Single-residue swaps in a nanobody against thymidylate kinase

Target, thymidylate kinase from an Acidobacteriota bacterium (possibly one domain of the protein): MGTLVALEGIDGSGKSTQASLLNDQLRDRGFDSVVFREPGDSVFGDKLRQQFRDGRTISAKEEARLFIEDRRIDVNENIRPALVAGKVVVMDRYYFSTMAYQGALGLNTYQLQKTNELFAPKPDLTLILDLPAETSAERIRAARGLPDSYEGTEYLRRVRELFLEFCGSDVVAVDAETEVGELSAKILRKVLAVVEGP

Starting nanobody (VHH): QVQLVESGGGLVQAGGSLRLSCAASGFIFSNYVMAWFRRAPGKEREFVAAIIGGVDYTFYTDSVKGRFTISRDHAKNTVSLQMNSLRPEDTAVYYCAAYSPGFGGGVIYLYWGQGTRVTVSA

Co-folded model of the target and the binder:
């Protein structure tokens, strides 16, 4: 079986950039690696992307259901086959995102974890790219033209708190308030420790 | 169409209380962060209080903690701001706001009400 690594964190933490860099660096070292992003290409992923564009108009419970159904397809079509093929699989968001974002709306995070782990492979390593909510909001606000006087950090603070609460032996936070290259080097070092073993 | 309509403003003596209400329509109320902002004469709009997701996650600016309580009524699609122990510096136009937090936590849509005036006399 291959190795599963998940990159998690609030928006603006650089997950997509870091997933791409990690994949390139692993391939340069001779590993057969692949990146998958959630939500994926399913009809459920399409519905979730519509919510990203148009605002969240469905309940947190329904959001979680859509993420779970999209993830079932992603596991069956992408993640599990790649792991069986011995690949290093890098996830740009996985079920800890569902736990954090829908948990911040009031869903039980432990129950969300249990539900996902019935079908979704547990990562060998999850990296929380940790960033203060204020820094994330500033990056997003600049891209979206929001008023300078409104930070919008209340939800992001809760999401960040939840991500940090998930930390344990296989879930490790890294400081994402660093340069892209410095963060990339930290991530690679932690991933190589898992992929190469002692 | 998203609409936010505030009510409950008025004139009150220092030490008194007011309850503001905001009626919301045009979206699924429980998915939005609901917030109160205020604008004092000659100043920019400032954050007062917010309530997110479930019923237990509330946030307050420091100057109103212990005096103001934000709450919401899902059956009536309203958010309220109970304002106790009012001070002259609480005088402002109070605005209801709603935003849908993005999956990455950004503010995707920010809607404003028209405002309701609160005047606190010494």

The site combined helical target residues, including F52, L105, E154, Y155 and R158, with loops carrying D11, R56 to S59, and Y150. The binder's CDR1 lay along T57 to S59, CDR2 met A104, L105 and R158, and CDR3 reached D11, F52, R56 and E154, while framework residues rested against Y150 and E154. Residues are numbered sequentially along each chain, without an antibody numbering scheme.

All structures and binding outcomes here were predicted by computation, and none was measured in an assay. Each mutant was compared with the parent sequence, meaning the best design at that point.

V107W, in CDR3, decreased predicted affinity. The valine had rested against target L146, and with tryptophan the binder could not be placed reliably on the target. The large, rigid indole may have been hard to accommodate there, and valine was retained.

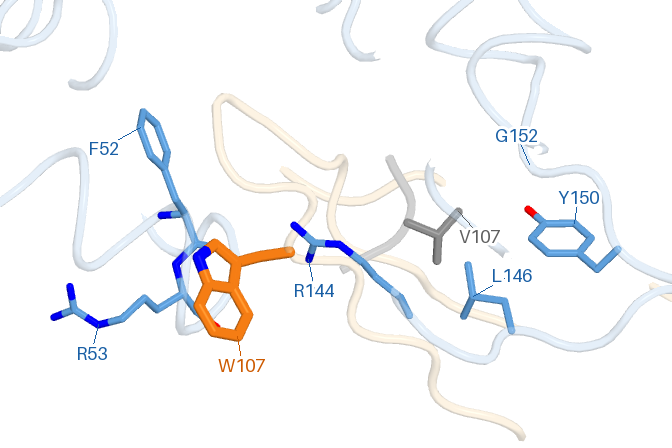
V107W with the mutant overlaid on the parent's pose, showing the old side chain in gray, the new one in orange and target residues, including R144, L146 and Y150, in blue. Only one of the repeated predictions is pictured each time, with dashes for its possible hydrogen bonds; a bond that most other predictions lack is treated as absent in the text.

The CDR1 mutant V33A was a poorer predicted binder and was set aside. V33 had no consistent contact with the target, yet trimming it to alanine left the binding mode uncertain. Direct contacts did not explain this, although the valine may have helped support the neighbouring binder loops.

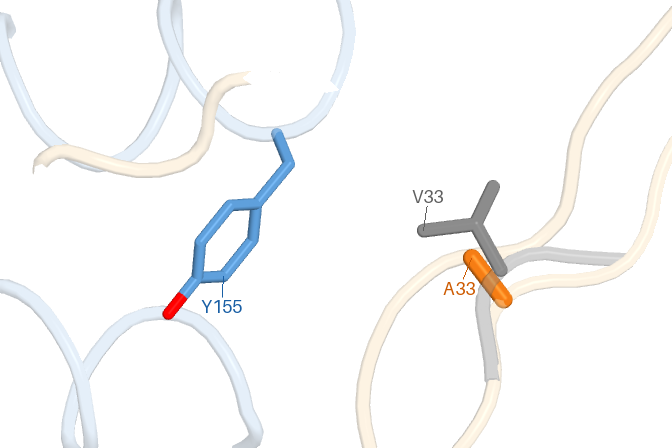
V33A beside target Y155, with the mutant overlaid on the parent's pose.

With I108L, in CDR3, computed binding went up. Isoleucine had packed against target F52, whereas leucine lay against L146, S149 and E151. Elsewhere, binder V55 gained contact with target G106, and binder F103 exchanged packing against E63 for packing against Y101. Leucine is the same size as isoleucine but branches farther from the backbone, so the benefit probably came from shape. I108L entered the parent sequence.

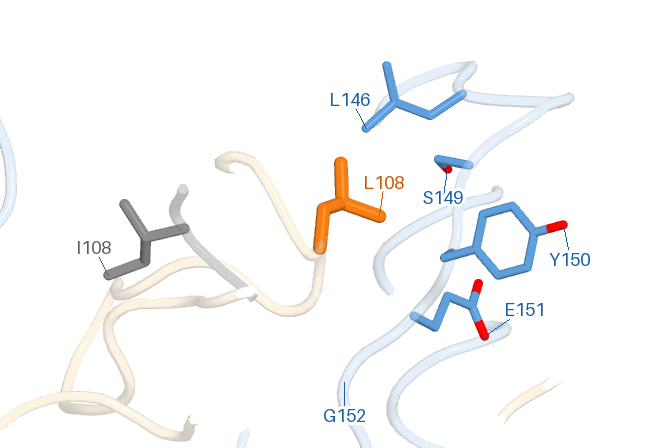
I108L near target L146, S149 and E151, with the previous binder overlaid on the new pose.

Predicted affinity increased with V55S, in CDR2. Valine had touched target G106, and serine instead formed a hydrogen bond to the backbone of A104. Binder Y57 switched its hydrogen bond from target R158 to E161, while binder I52 lost contact with Y155. A small hydroxyl side chain plausibly suited this spot because it could pair with a backbone polar group, which valine's side chain cannot do. The swap was carried forward with I108L.

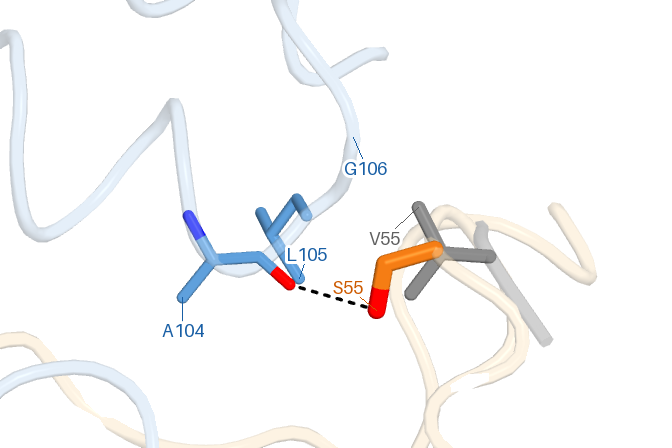
V55S beside target A104, L105 and G106.

The CDR3 swap F103I was expected to reduce affinity. In the parent sequence, the phenylalanine sat against target F52 and F67. Isoleucine kept F52 and touched R56 and Y101, but no longer reached F67. A flat ring probably fitted among these aromatic residues better than a shorter, branched chain did, and F103 stayed.

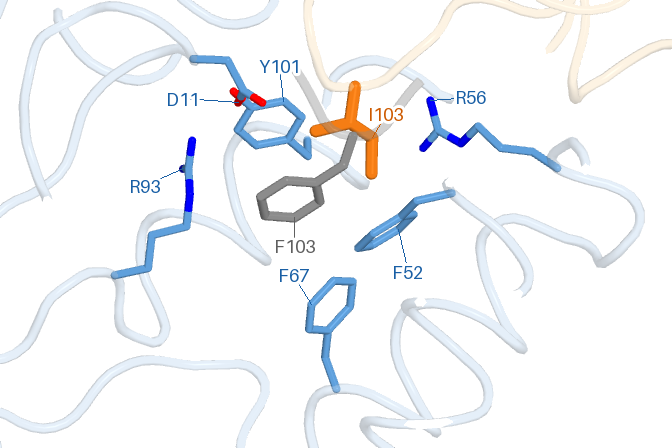
F103I among target F52, R56, F67 and Y101.

Computed binding went down sharply with P101F, also in CDR3. Proline had packed against target Y155 while its backbone accepted a hydrogen bond from R56. No dependable bound arrangement emerged for the mutant, which was dropped. Phenylalanine both added bulk and removed proline's restraint on the backbone, and either change could have disturbed the loop.

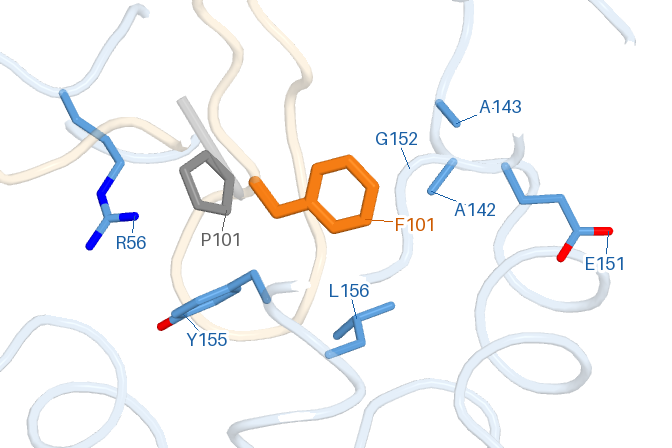
P101F with target R56, G152, Y155 and L156.

A50T, in CDR2, gave a far poorer predicted binder. Threonine packed against target E154, as alanine had. Binder I28 and I52 gained contacts with T57 and Y155, respectively, and binder Y99 gained a hydrogen bond to the Y155 backbone, but the bond from binder S55 to target A104 was lost. The branched side chain may have nudged CDR2 out of position, though the contacts did not fully explain so large a decline. Alanine was kept.

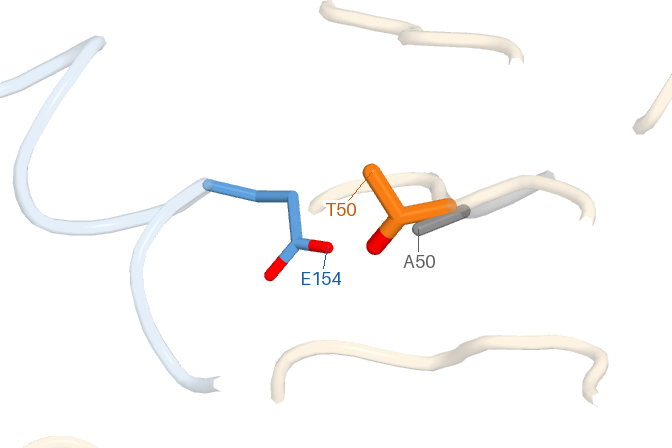
A50T next to target E154.

Y109K, in CDR3, left predicted affinity about the same. Tyrosine had lain against target D54 and G55 and formed a hydrogen bond to the D54 backbone. Lysine only grazed D54, despite its opposite charge. The tyrosine's contacts therefore seemed to contribute little in this pose, and the parent sequence was unchanged.

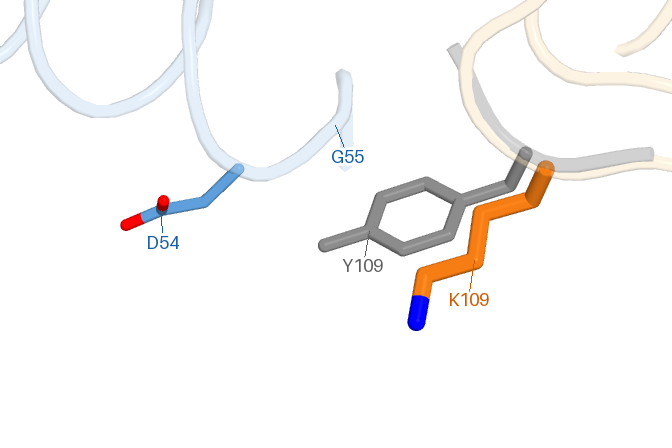
Y109K beside target D54 and G55.

Predicted affinity decreased with the CDR3 swap Y99H. Tyrosine had packed against target Y150 and G152, with hydrogen bonds to the G152 backbone and to E154. Histidine still touched G152 but bonded to Y150 instead, and binder I28 gained contact with T57. The shorter side chain probably could not reproduce the tyrosine's link to E154, and the swap was not adopted.

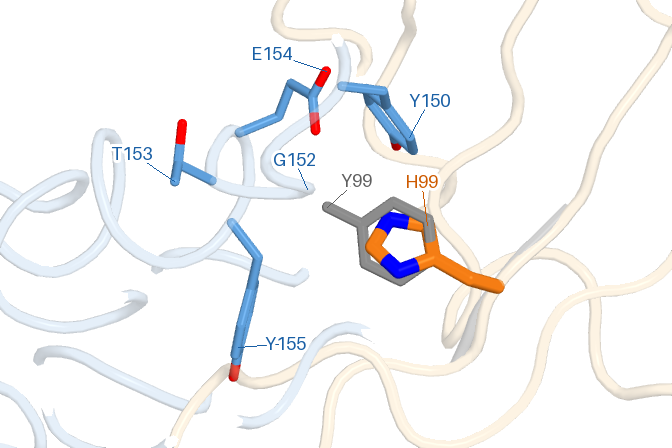
Y99H with target Y150, G152 and E154.

For G102D, in CDR3, computed binding went down. Glycine and aspartate alike made only marginal contact with target R56 and Y155, and no salt bridge to the arginine appeared. The contacts thus offered no explanation. The loop may have needed glycine's backbone freedom or tolerated an unpaired charge poorly, and G102 remained.

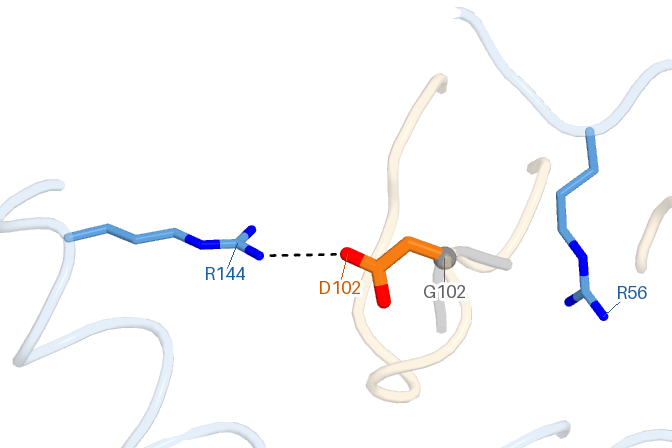
G102D near target R56 and R144.

V33Y, in CDR1, was expected to reduce affinity greatly and was rejected. In this parent sequence, valine only brushed target E154 and Y155, and the tyrosine mutant had no well-defined position on the target. Together with V33A, this suggested a space suited to a medium-sized side chain, which alanine underfilled and tyrosine crowded.

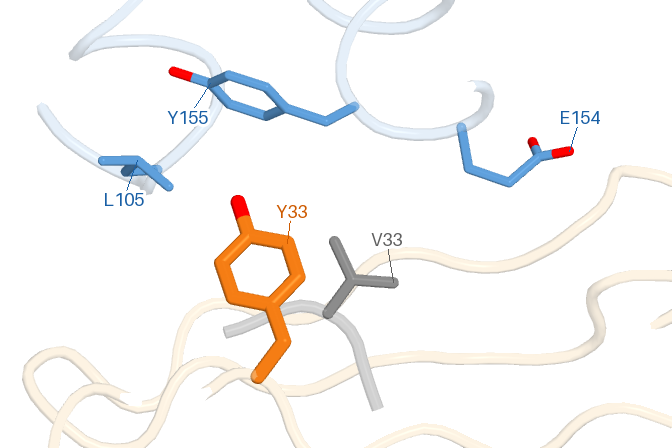
V33Y with target L105, E154 and Y155.

The CDR3 mutant V107E was a better predicted binder. Valine had packed against target L146 and made a backbone hydrogen bond to R144. With glutamate the pose shifted, and the residue's backbone paired with that of target G152. Binder Y109 gained a similar backbone pairing with Y150, binder Y99 bonded to the Y155 backbone, and framework R45 came against Y150. In exchange, binder F47 lost contact with Y150 and E154, and Y99 no longer packed against Y150.

No salt bridge to the glutamate was seen, so the gain probably reflected the new register of CDR3 along the target loop more than charge pairing. A flexible, polar side chain may have allowed an arrangement that bulky tryptophan did not, although V107W was made in an earlier parent sequence. V107E was carried forward.

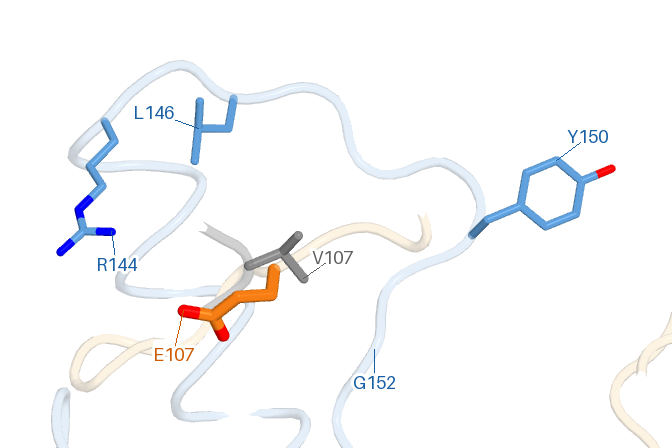
V107E near target R144, L146, Y150 and G152.

N31D, in CDR1, caused a large decrease in predicted affinity. Asparagine had formed a hydrogen bond to the backbone of target I58, whereas aspartate held no lasting contact. Binder S55 also lost its packing against L105, as did binder F103 against R56. The asparagine amide can donate a hydrogen bond to a backbone carbonyl, and the similarly sized carboxylate cannot, which likely cost CDR1 its anchor. N31 was retained.

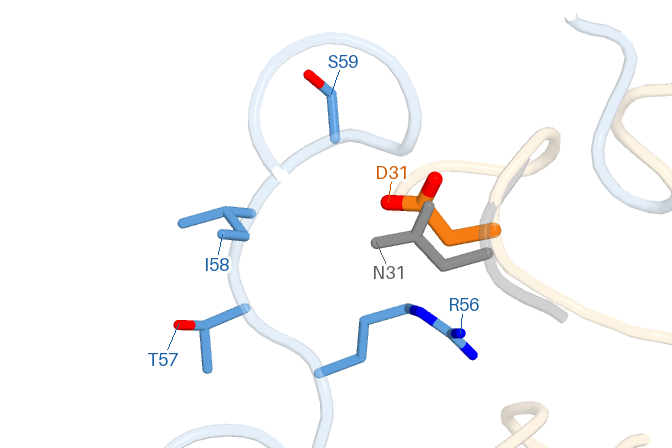
N31D beside target R56, T57, I58 and S59.

Computed binding went down steeply for the CDR2 mutant Y57E. The tyrosine had lain against target R158 and formed a hydrogen bond to E161, and with glutamate the complex could not be modelled with confidence. Although glutamate might in principle pair with R158, it removed the ring and would have brought a negative charge near E161, either of which could account for the loss. Y57 stayed in place.

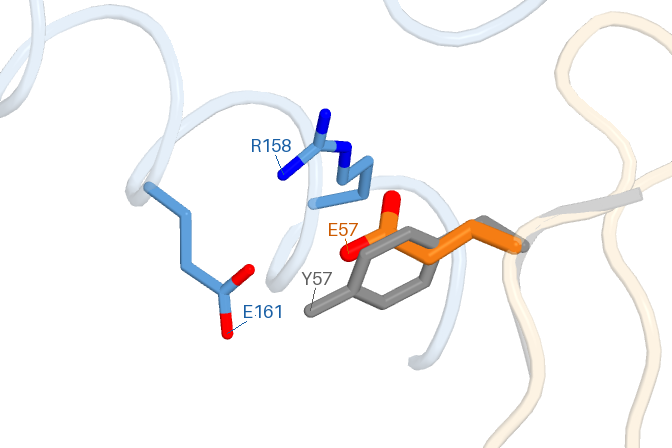
Y57E near target R158 and E161, with the mutant overlaid on the parent's pose.

G104F, in CDR3, produced a much poorer predicted binder and was not kept. Glycine had made only glancing contact with target D11 and I140. Phenylalanine packed against P39, F52, F67 and R93 and made a backbone hydrogen bond to D11, but the bond from binder P101 to target R56 was lost. Fitting the ring may have distorted CDR3 at a cost that the added packing could not repay.

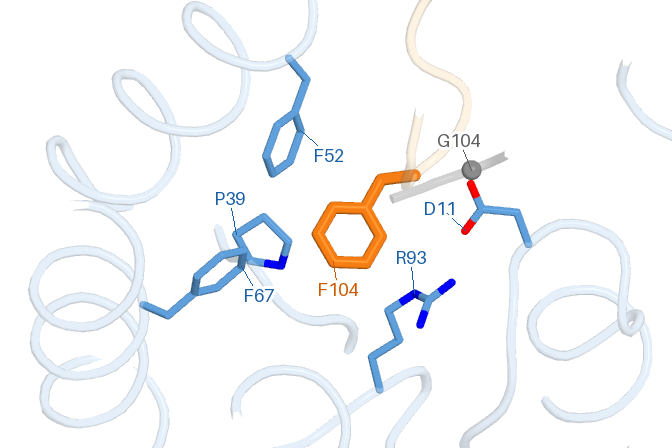
G104F among target D11, P39, F52, F67 and R93, with the previous binder overlaid on the new pose.

The best design in the series was V55S/V107E/I108L. It was a far better predicted binder than the starting nanobody, and its interface was modelled with confidence.

Final sequence: QVQLVESGGGLVQAGGSLRLSCAASGFIFSNYVMAWFRRAPGKEREFVAAIIGGSDYTFYTDSVKGRFTISRDHAKNTVSLQMNSLRPEDTAVYYCAAYSPGFGGGELYLYWGQGTRVTVSA

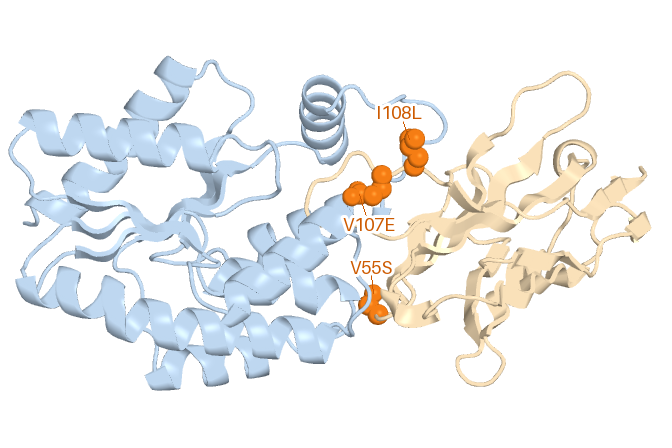
The whole final complex, with the target in pale blue, the binder in pale orange and the side chains changed by V55S/V107E/I108L as orange spheres.

Overall, the predictions favored a CDR3 that ran along target Y150 to G152 and paired with it backbone to backbone, through binder E107 and Y109. Leucine suited binder position 108, against E151, and tyrosine suited position 99, with hydrogen bonds to E154 and the Y155 backbone. Framework R45 and W112 added packing against Y150. Binder Y109 also bonded to E154 in the final pose, so its earlier tolerance of lysine may no longer apply.

Across the rest of the site, the predictions favored proline at binder position 101, against target R56 and Y155, and an aromatic ring at 103, against F52. They also favored tyrosine at binder position 57, spanning target R158 and E161, and neutral hydrogen-bonding side chains facing the target backbone, namely N31 at I58 and S55 at A104.

The predictions disfavored added bulk at binder positions 50, 101 and 104, tryptophan at 107, a much smaller or larger residue at 33, and acidic swaps at 31, 57 and 102. Extra contacts did not raise predicted affinity in A50T or G104F, each of which also gave up an existing hydrogen bond involving a backbone group.